# Mutating a nanobody against an Hpt domain-containing protein

The target, an Hpt domain-containing protein from Sessilibacter corallicola: MAETKYFDSYALSSLKEILAGDFENLLSAYRKDVCEHFDVILHHLKQDDRSGVLKSVHSLKGSSGNIGALAFSKICENFETSVKDNEDSSIEENSRLFFESKTPLLLEIDSLLETCC

The starting nanobody, numbered sequentially like the target: QVQLVESGGGLVQAGGSLRLSCAASRSGFLILIMGWYRQAPGKQRELVADITLDGEANYADSVKGRFTIARDNAKNTAYLQMNSLKPEDTAVYYCNALIILRRSSNLWGQGTQVTVSS

The predicted pose of the binder on its target:
């Protein structure tokens, strides 16, 4: 198993065993979901729509947990909590972690898809 | 408190160039997107160009090929190089920064006039 930052190796192994050939399709769908949610979150931020941000982050947290991206799911949770708590220093730190995670997460997903085959 | 400091506007002949600058008054925080909107008298404010933290630039169709946006993340500063200016580019140009704070995600500059004479 390739070394991963965002995915939990035990969660991945369990899912691959249970899903077998369907895992690649689920992981590909997750990649699309990640891209879409990051775009949606930026859209809601531009509109000053905190409720839309929270709904989208919450959904991404859930799907990340389901696919075994447990470290990224925690990043989503911390960002969601920071926005709910409305604390400037917490928001700044956790938003940095969240938004800086997009590109490395997508690269990690792409790496996992290459090794599935 | 974070403010956007704008510079570089003015009067220029058609075909000329101007370079706008927009700098955050403090550094060390995350600005997700920096860019410019413009508003001509009697018209709606429209996006001119913006650039993400990762360097992905987007342009309005009307300026594509003539304008170039860049940012220096270390200085929280963005630059808009405006070439081949046309009278239609005459507007007030507003710097915008998408930043996450307790009350708002958008920070706006005061605007700078760009006037292109024929």
């Amino acid at each position: 198993m390739a070394e991963t930052k965002y995915f939990d190796s035990y969660a991945l192994s369990s899912l691959k065993e249970i899903l077998a050939g369907d895992f690649e399709n689920l992981l590909s769908a997750y990649r699309k979901d990640v891209c879409e949610h990051f775009d949606v979150i930026l859209h809601h931020l531009k509109q000053d729509d905190r409720s839309g941000v929270l709904k989208s982050v919450h959904s991404l947290k859930g799907s990340s947990g389901n696919i075994g991206a447990l470290a990224f799911s925690k990043i989503c949770e911390n960002f969601e909590t920071s926005v709910k708590d409305n604390e400037d220093s917490s928001i700044e730190e956790n938003s940095r972690l969240f938004f800086e995670s997009k590109t490395p997460l997508l690269l990690e997903i792409d790496s996992l898809l290459e090794t599935c085959c | 408190q974070v403010q956007l400091v704008e510079s570089g506007g003015g009067l220029v002949q058609a075909g000329g160039s101007l370079r706008l600058s927009c700098a955050a008054s403090r550094s060390g925080f995350l600005i997700l997107i920096m860019g410019w909107y413009r508003q001509a008298p009697g018209k709606q404010r429209e996006l001119v160009a913006d650039i993400t933290l990762d360097g992905e630039a987007n342009y309005a169709d009307s300026v594509k090929g003539r304008f170039t946006i860049a940012r220096d993340n270390a200085k929280n500063t963005a630059y808009l190089q405006m070439n081949s200016l046309k009278p239609e580019d005459t507007a007030v140009y507003y710097c915008n920064a998408l930043i996450i704070l307790r009350r708002s995600s958008n920070l706006w500059g005061q605007g700078t006039q760009v006037t292109v004479s024929s």

The site is mostly helical. It combines the target's hydrophobic L42, L45, I91 and F99 with charged neighbours such as K46, D48, R50, D88, E92 and R96. All structures and outcomes here come from computation, not from experiment. Each mutant is built on the best design so far, the incumbent, and compared with it.

## 1. I100L

The binder's I100, in CDR3, rests against the target's L45, F79, I91 and F99. I100L probably leaves predicted binding about as tight as before. Leucine keeps these contacts except F99, suggesting some tolerance of shape here. The starting design remains the incumbent.

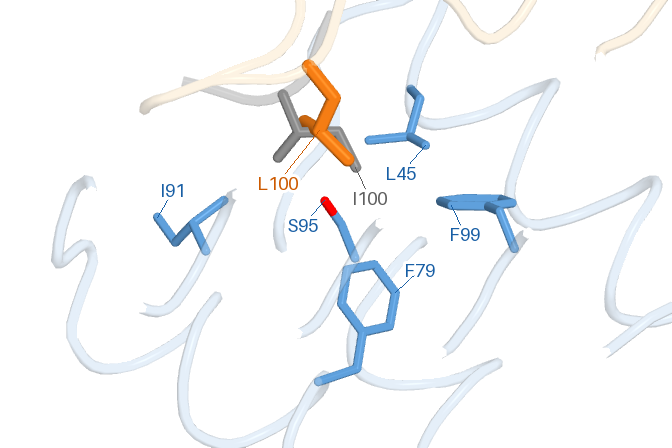
I100L near target L45, F79, I91 and F99, with the old side chain gray, the new one orange and target residues blue. Each close-up shows one of several predicted models, with close polar atoms joined by dashes; the text goes by what most predictions agree on, which may be fewer bonds.

## 2. F29I + N106Y

In CDR1, F29 lies against the target's E92, while CDR3's N106 hydrogen-bonds to the backbone of target K46. This mutant is predicted to bind more tightly and becomes the incumbent. I29 only grazes E92 and R96, and Y106 keeps the hydrogen bond. Binder D54 gains a salt bridge to K102, but D50 loses one to K46. The contacts single out neither mutation as the cause.

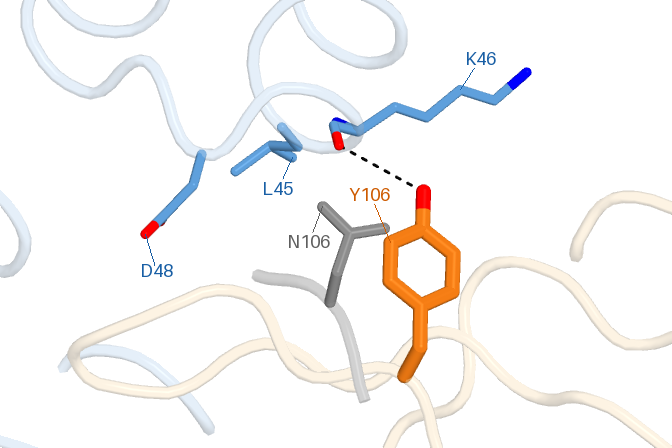
N106Y beside target L45, K46 and D48.

## 3. I29N + R102N

Binder I29 has little contact. R102 lies along the target's N86, E87 and D88, salt-bridges D88 and makes backbone hydrogen bonds to R50 and D88. The modelled interaction is weakened, and the pair is dropped. N29 gains a hydrogen bond to E92, but the shorter, neutral N102 gives up the salt bridge and much of the acidic loop, plausibly the greater effect.

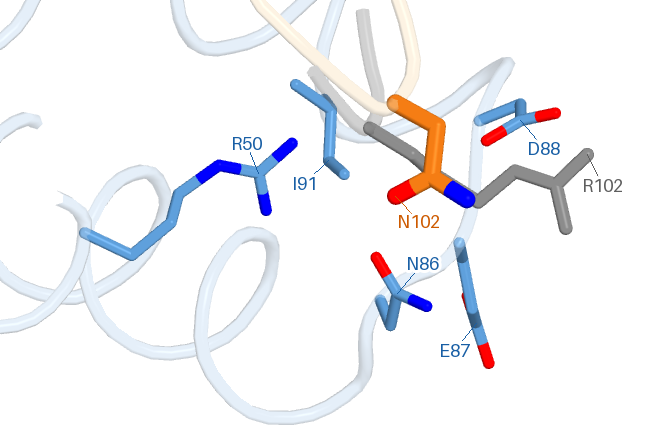
R102N beside target R50, N86, E87 and D88.

## 4. G28S + L32I

The backbone of binder G28 hydrogen-bonds to target R96, and L32 touches L42 and F99. Against the incumbent, the prediction is worse, so neither mutation stays. S28 preserves the bond, but I32 loses L42, perhaps because its earlier branch fits this hydrophobic patch less well.

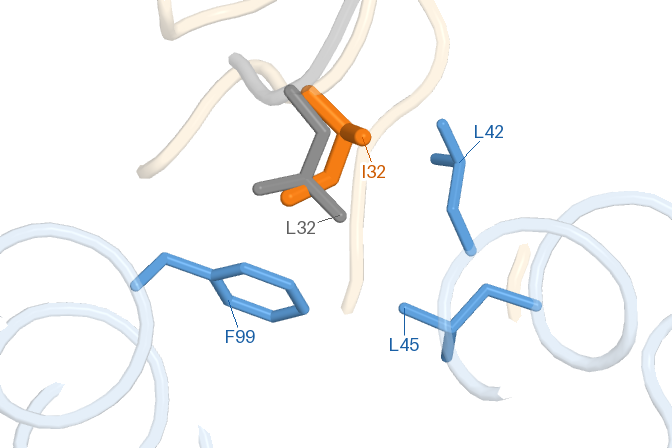
L32I near target L42, L45 and F99.

## 5. L32Y + Y106W

Binder L32 bridges the target's L42 and F99, and Y106 bonds to the K46 backbone. The pair probably leaves predicted binding far weaker and is discarded. No reliable bound structure emerges. Either larger side chain might crowd the interface, but there are no contacts to inspect.

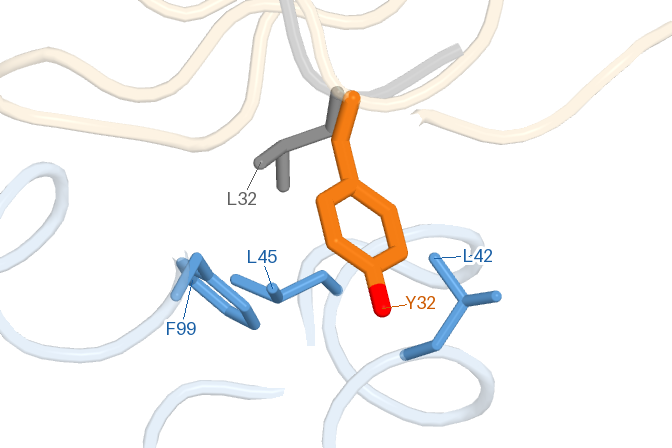
L32Y with target L42, L45 and F99.

## 6. I100V + S104T

Binder I100 now leans only on target L45, while S104 hydrogen-bonds to D48, R50 and the L45 backbone. The mutant is expected to bind more tightly and takes over as incumbent. V100 just brushes L45, R50 and I91. T104 retains the hydrogen bonds and adds packing against L45. The smaller valine may let the loop settle, though the two effects are not separated here.

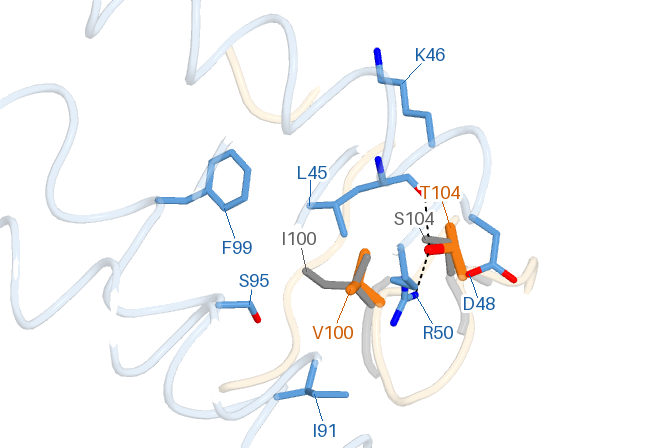
I100V + S104T among target L45, D48, R50 and I91.

## 7. S105N

Binder S105 has no lasting contact with the target. With S105N, the computed interaction is weakened, so serine stays. Asparagine hydrogen-bonds to D48 and the L45 backbone, but the binder shifts, and its L32 leaves L45 and K46. The new bonds may cost more in overall fit than they return.

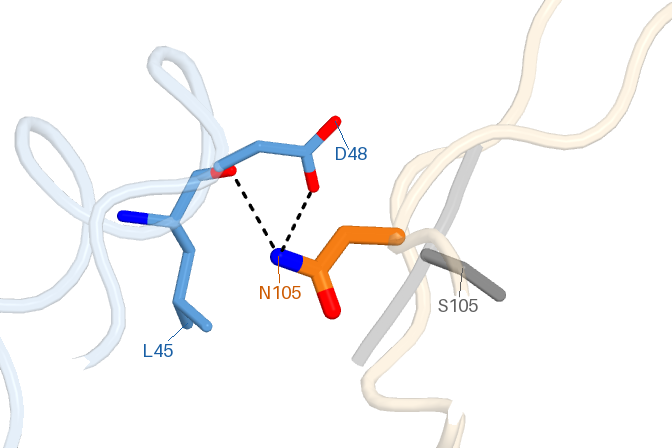
S105N near target L45 and D48, with the old binder laid onto the new pose.

## 8. L30F

In CDR1, L30 touches the target's S95 and F99. L30F is predicted to improve on the incumbent and replaces it. F30 spreads across E92, S95, R96 and F99, and its backbone hydrogen-bonds to E92. The broad ring likely covers this helix face better than leucine does.

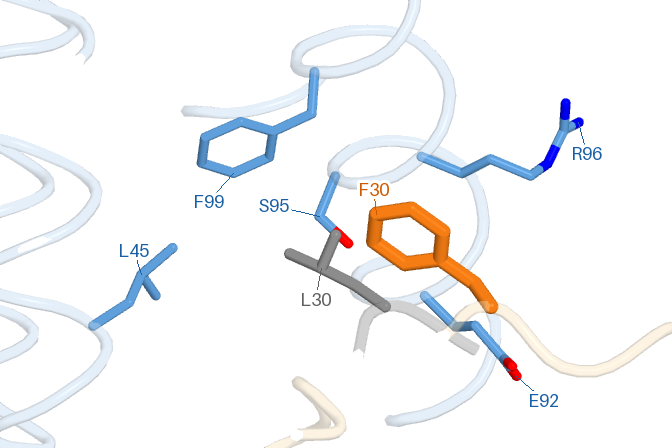
L30F against target E92, S95, R96 and F99.

## 9. L101E + R102E

Binder L101 touches the target's D88 and E92 and makes a backbone hydrogen bond to R50. R102 holds the acidic loop around D88. The pair probably leaves the modelled binding far weaker and is not kept. Both glutamates make only glancing contact, and the salt bridge and backbone bonds disappear. Repulsion from E87, D88 and E92 is a likely reason.

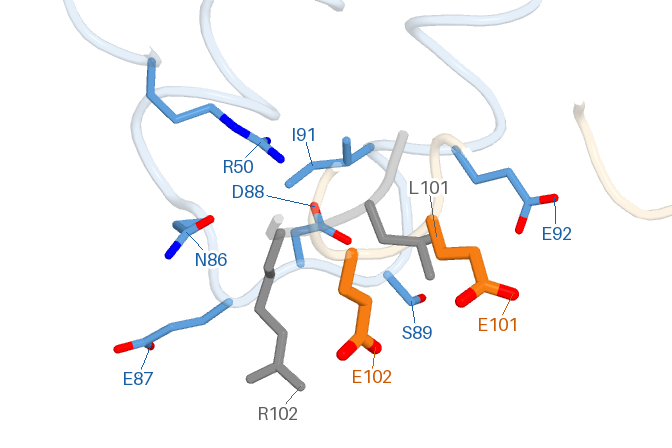
L101E + R102E near target R50, E87, D88 and E92.

## 10. S105N

Binder S105 still has no steady partner, and the incumbent now carries F30. In this setting, S105N is predicted to bind far less tightly, and serine remains. Asparagine again bonds to target L45 and D48, while F30 loses E92 and L32 loses L42. A local gain in CDR3 appears to disturb CDR1.

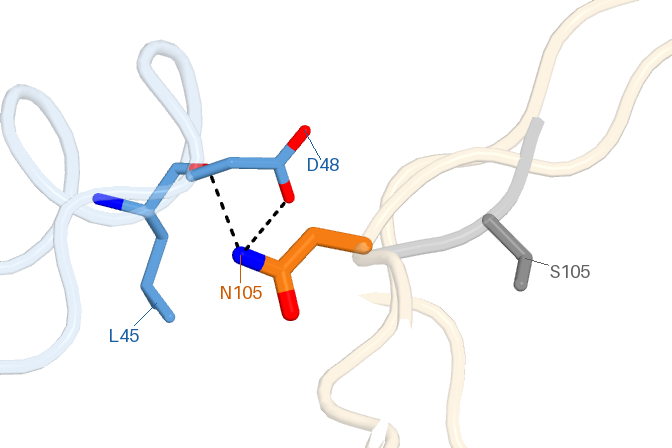
S105N beside target L45 and D48.

## 11. F30Y + Y106H

Binder F30 covers the target helix from E92 to F99, and Y106 bonds to the K46 backbone. The predicted interaction is weakened, leaving the incumbent in place. Y30 loses S95 and F99, and H106 finds no stable partner. Either loss could account for the result.

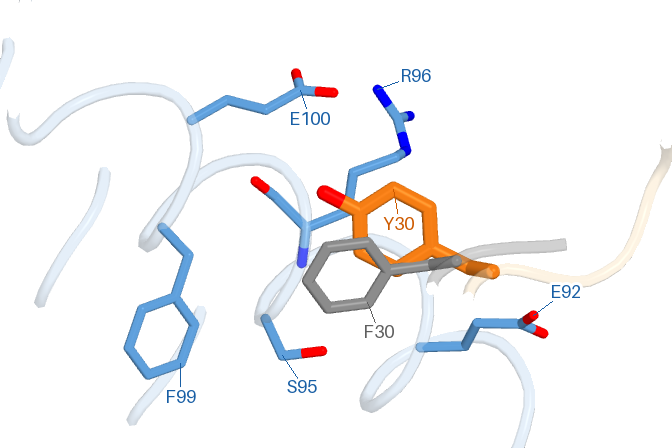
F30Y near target E92, S95, R96 and F99.

## 12. L98W + V100L

Binder L98 touches target K46, and V100 touches L45. The computed outcome is far worse than the incumbent's, and both mutations are dropped. W98 adds L45, and L100 adds F79 and I91, yet L32 loses L42 and T104 loses its bond to the L45 backbone. Leucine was tolerated at 100 earlier, so tryptophan or the combined bulk may be displacing neighbours.

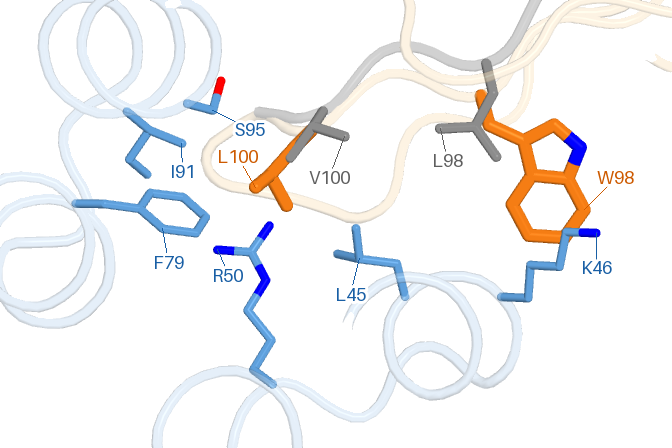
L98W + V100L near target L45, K46, F79 and I91.

## 13. R102H + T104H

Binder R102 salt-bridges target D88, while T104 hydrogen-bonds to L45, D48 and R50. The pair probably leaves predicted binding far weaker and is set aside. H102 still hydrogen-bonds to D88 but loses the salt bridge and R50, and H104 makes no lasting contact. Histidine seems a poor substitute for either a long cation or a compact hydroxyl side chain.

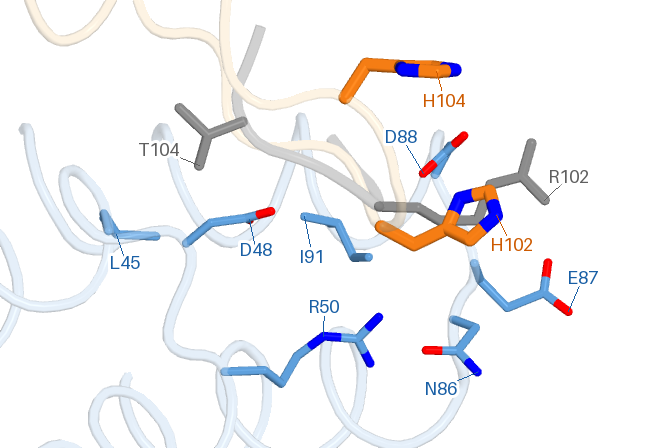
R102H + T104H near target L45, D48, R50 and D88.

## 14. L53N

In CDR2, L53 lies against the target's F99 and E100. Taken alone, L53N is predicted to bind more tightly, and it becomes the incumbent. Asparagine hydrogen-bonds to the F99 backbone, and binder V100 gains contact with S95, though D54 loses its salt bridge to K102. A polar amide may suit this partly charged edge better than leucine.

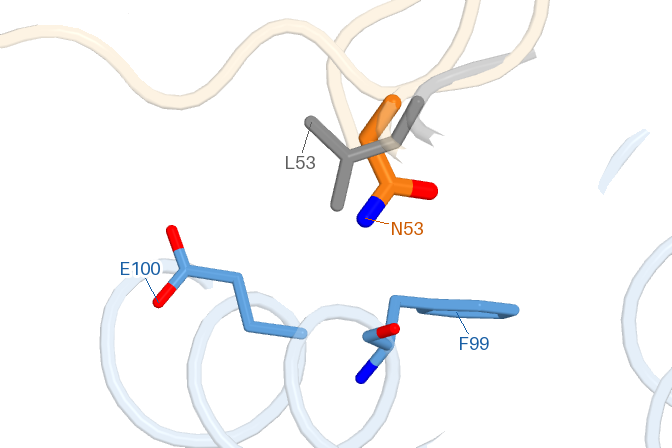
L53N beside target F99 and E100.

## 15. T104S

Binder T104 bonds to the target's D48, R50 and L45 backbone. With T104S, the modelled interaction is about preserved, and the incumbent keeps threonine. Serine makes the same bonds, suggesting that the hydroxyl matters more than the methyl group.

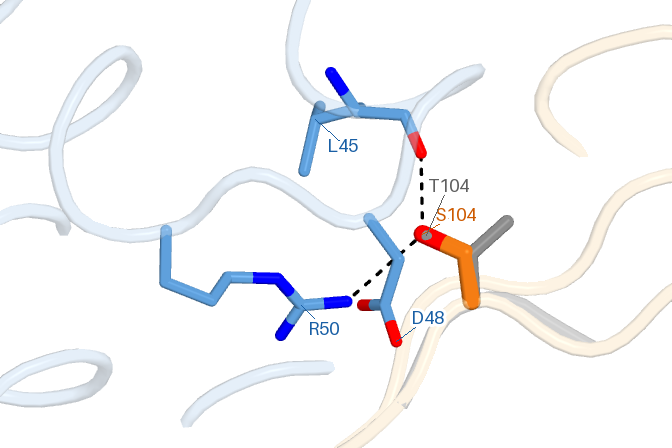
T104S among target L45, D48 and R50.

## 16. F30L

Binder F30 covers target S95, R96 and F99 and makes a backbone bond to E92. Returning to leucine gives a far worse prediction, so F30 stays. The model can no longer place the binder reliably. Earlier designs did dock with L30, so this one may have come to depend on the ring.

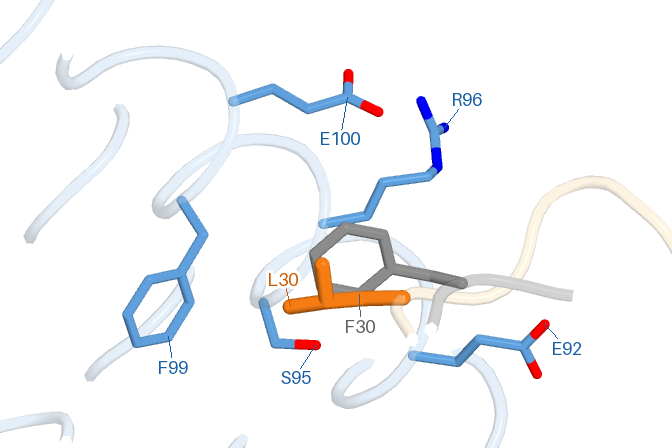
F30L with target E92, S95, R96 and F99.

## 17. F30Y + I33L

Binder F30 reaches the target's F99, and I33 touches L42. The pair probably leaves computed binding far weaker and is not adopted. Y30 again misses F99, L33 leaves L42 and merely skims K46, and N53 loses its hydrogen bond. Tyrosine's hydroxyl may be unwelcome here, although it is never tested alone.

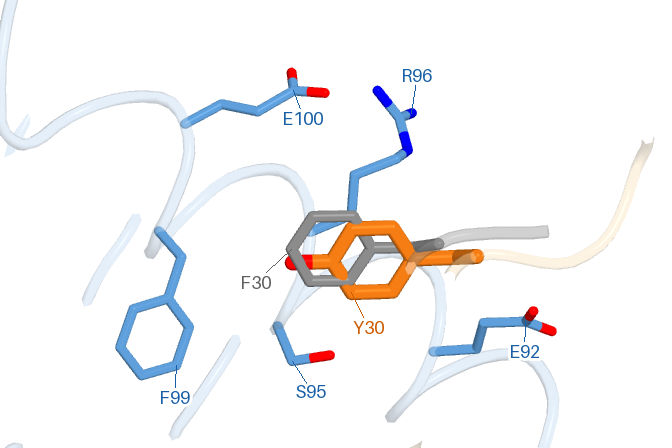
F30Y against target E92, S95, R96 and F99.

## The final design

The best design is mutant 14, which carries F29I + L30F + L53N + I100V + S104T + N106Y: QVQLVESGGGLVQAGGSLRLSCAASRSGIFILIMGWYRQAPGKQRELVADITNDGEANYADSVKGRFTIARDNAKNTAYLQMNSLKPEDTAVYYCNALIVLRRTSYLWGQGTQVTVSS

It is predicted to bind far better than the starting nanobody, with a confidently modelled interface.

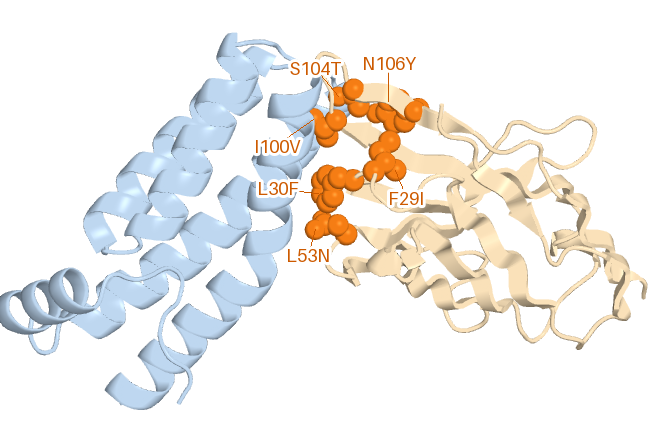
The final complex, with the target pale blue, the binder pale orange and side chains that differ from the start as orange spheres.

## What the predictions favor

In CDR1, the predictions favor phenylalanine at binder position 30, covering the target's S95, R96 and F99, with L32 and I33 against L42. In CDR2, they favor asparagine at 53, bonding to the F99 backbone.

In CDR3, they favor modest aliphatic side chains at 98 and 100, near the target's K46 and L45. L101 and a long, positive R102 suit the region around D88. Position 104 wants a small hydroxyl side chain, threonine or serine, for L45, D48 and R50, while Y106 holds the K46 backbone.

The predictions argue against leucine at 30 and asparagine at 105. On the less certain evidence of paired mutations, they also disfavor glutamates at 101 and 102, histidine at 102 and 104, tyrosine at 30, and large rings at 32 or 98. Added contacts appear to help only when the rest of the binder stays well seated.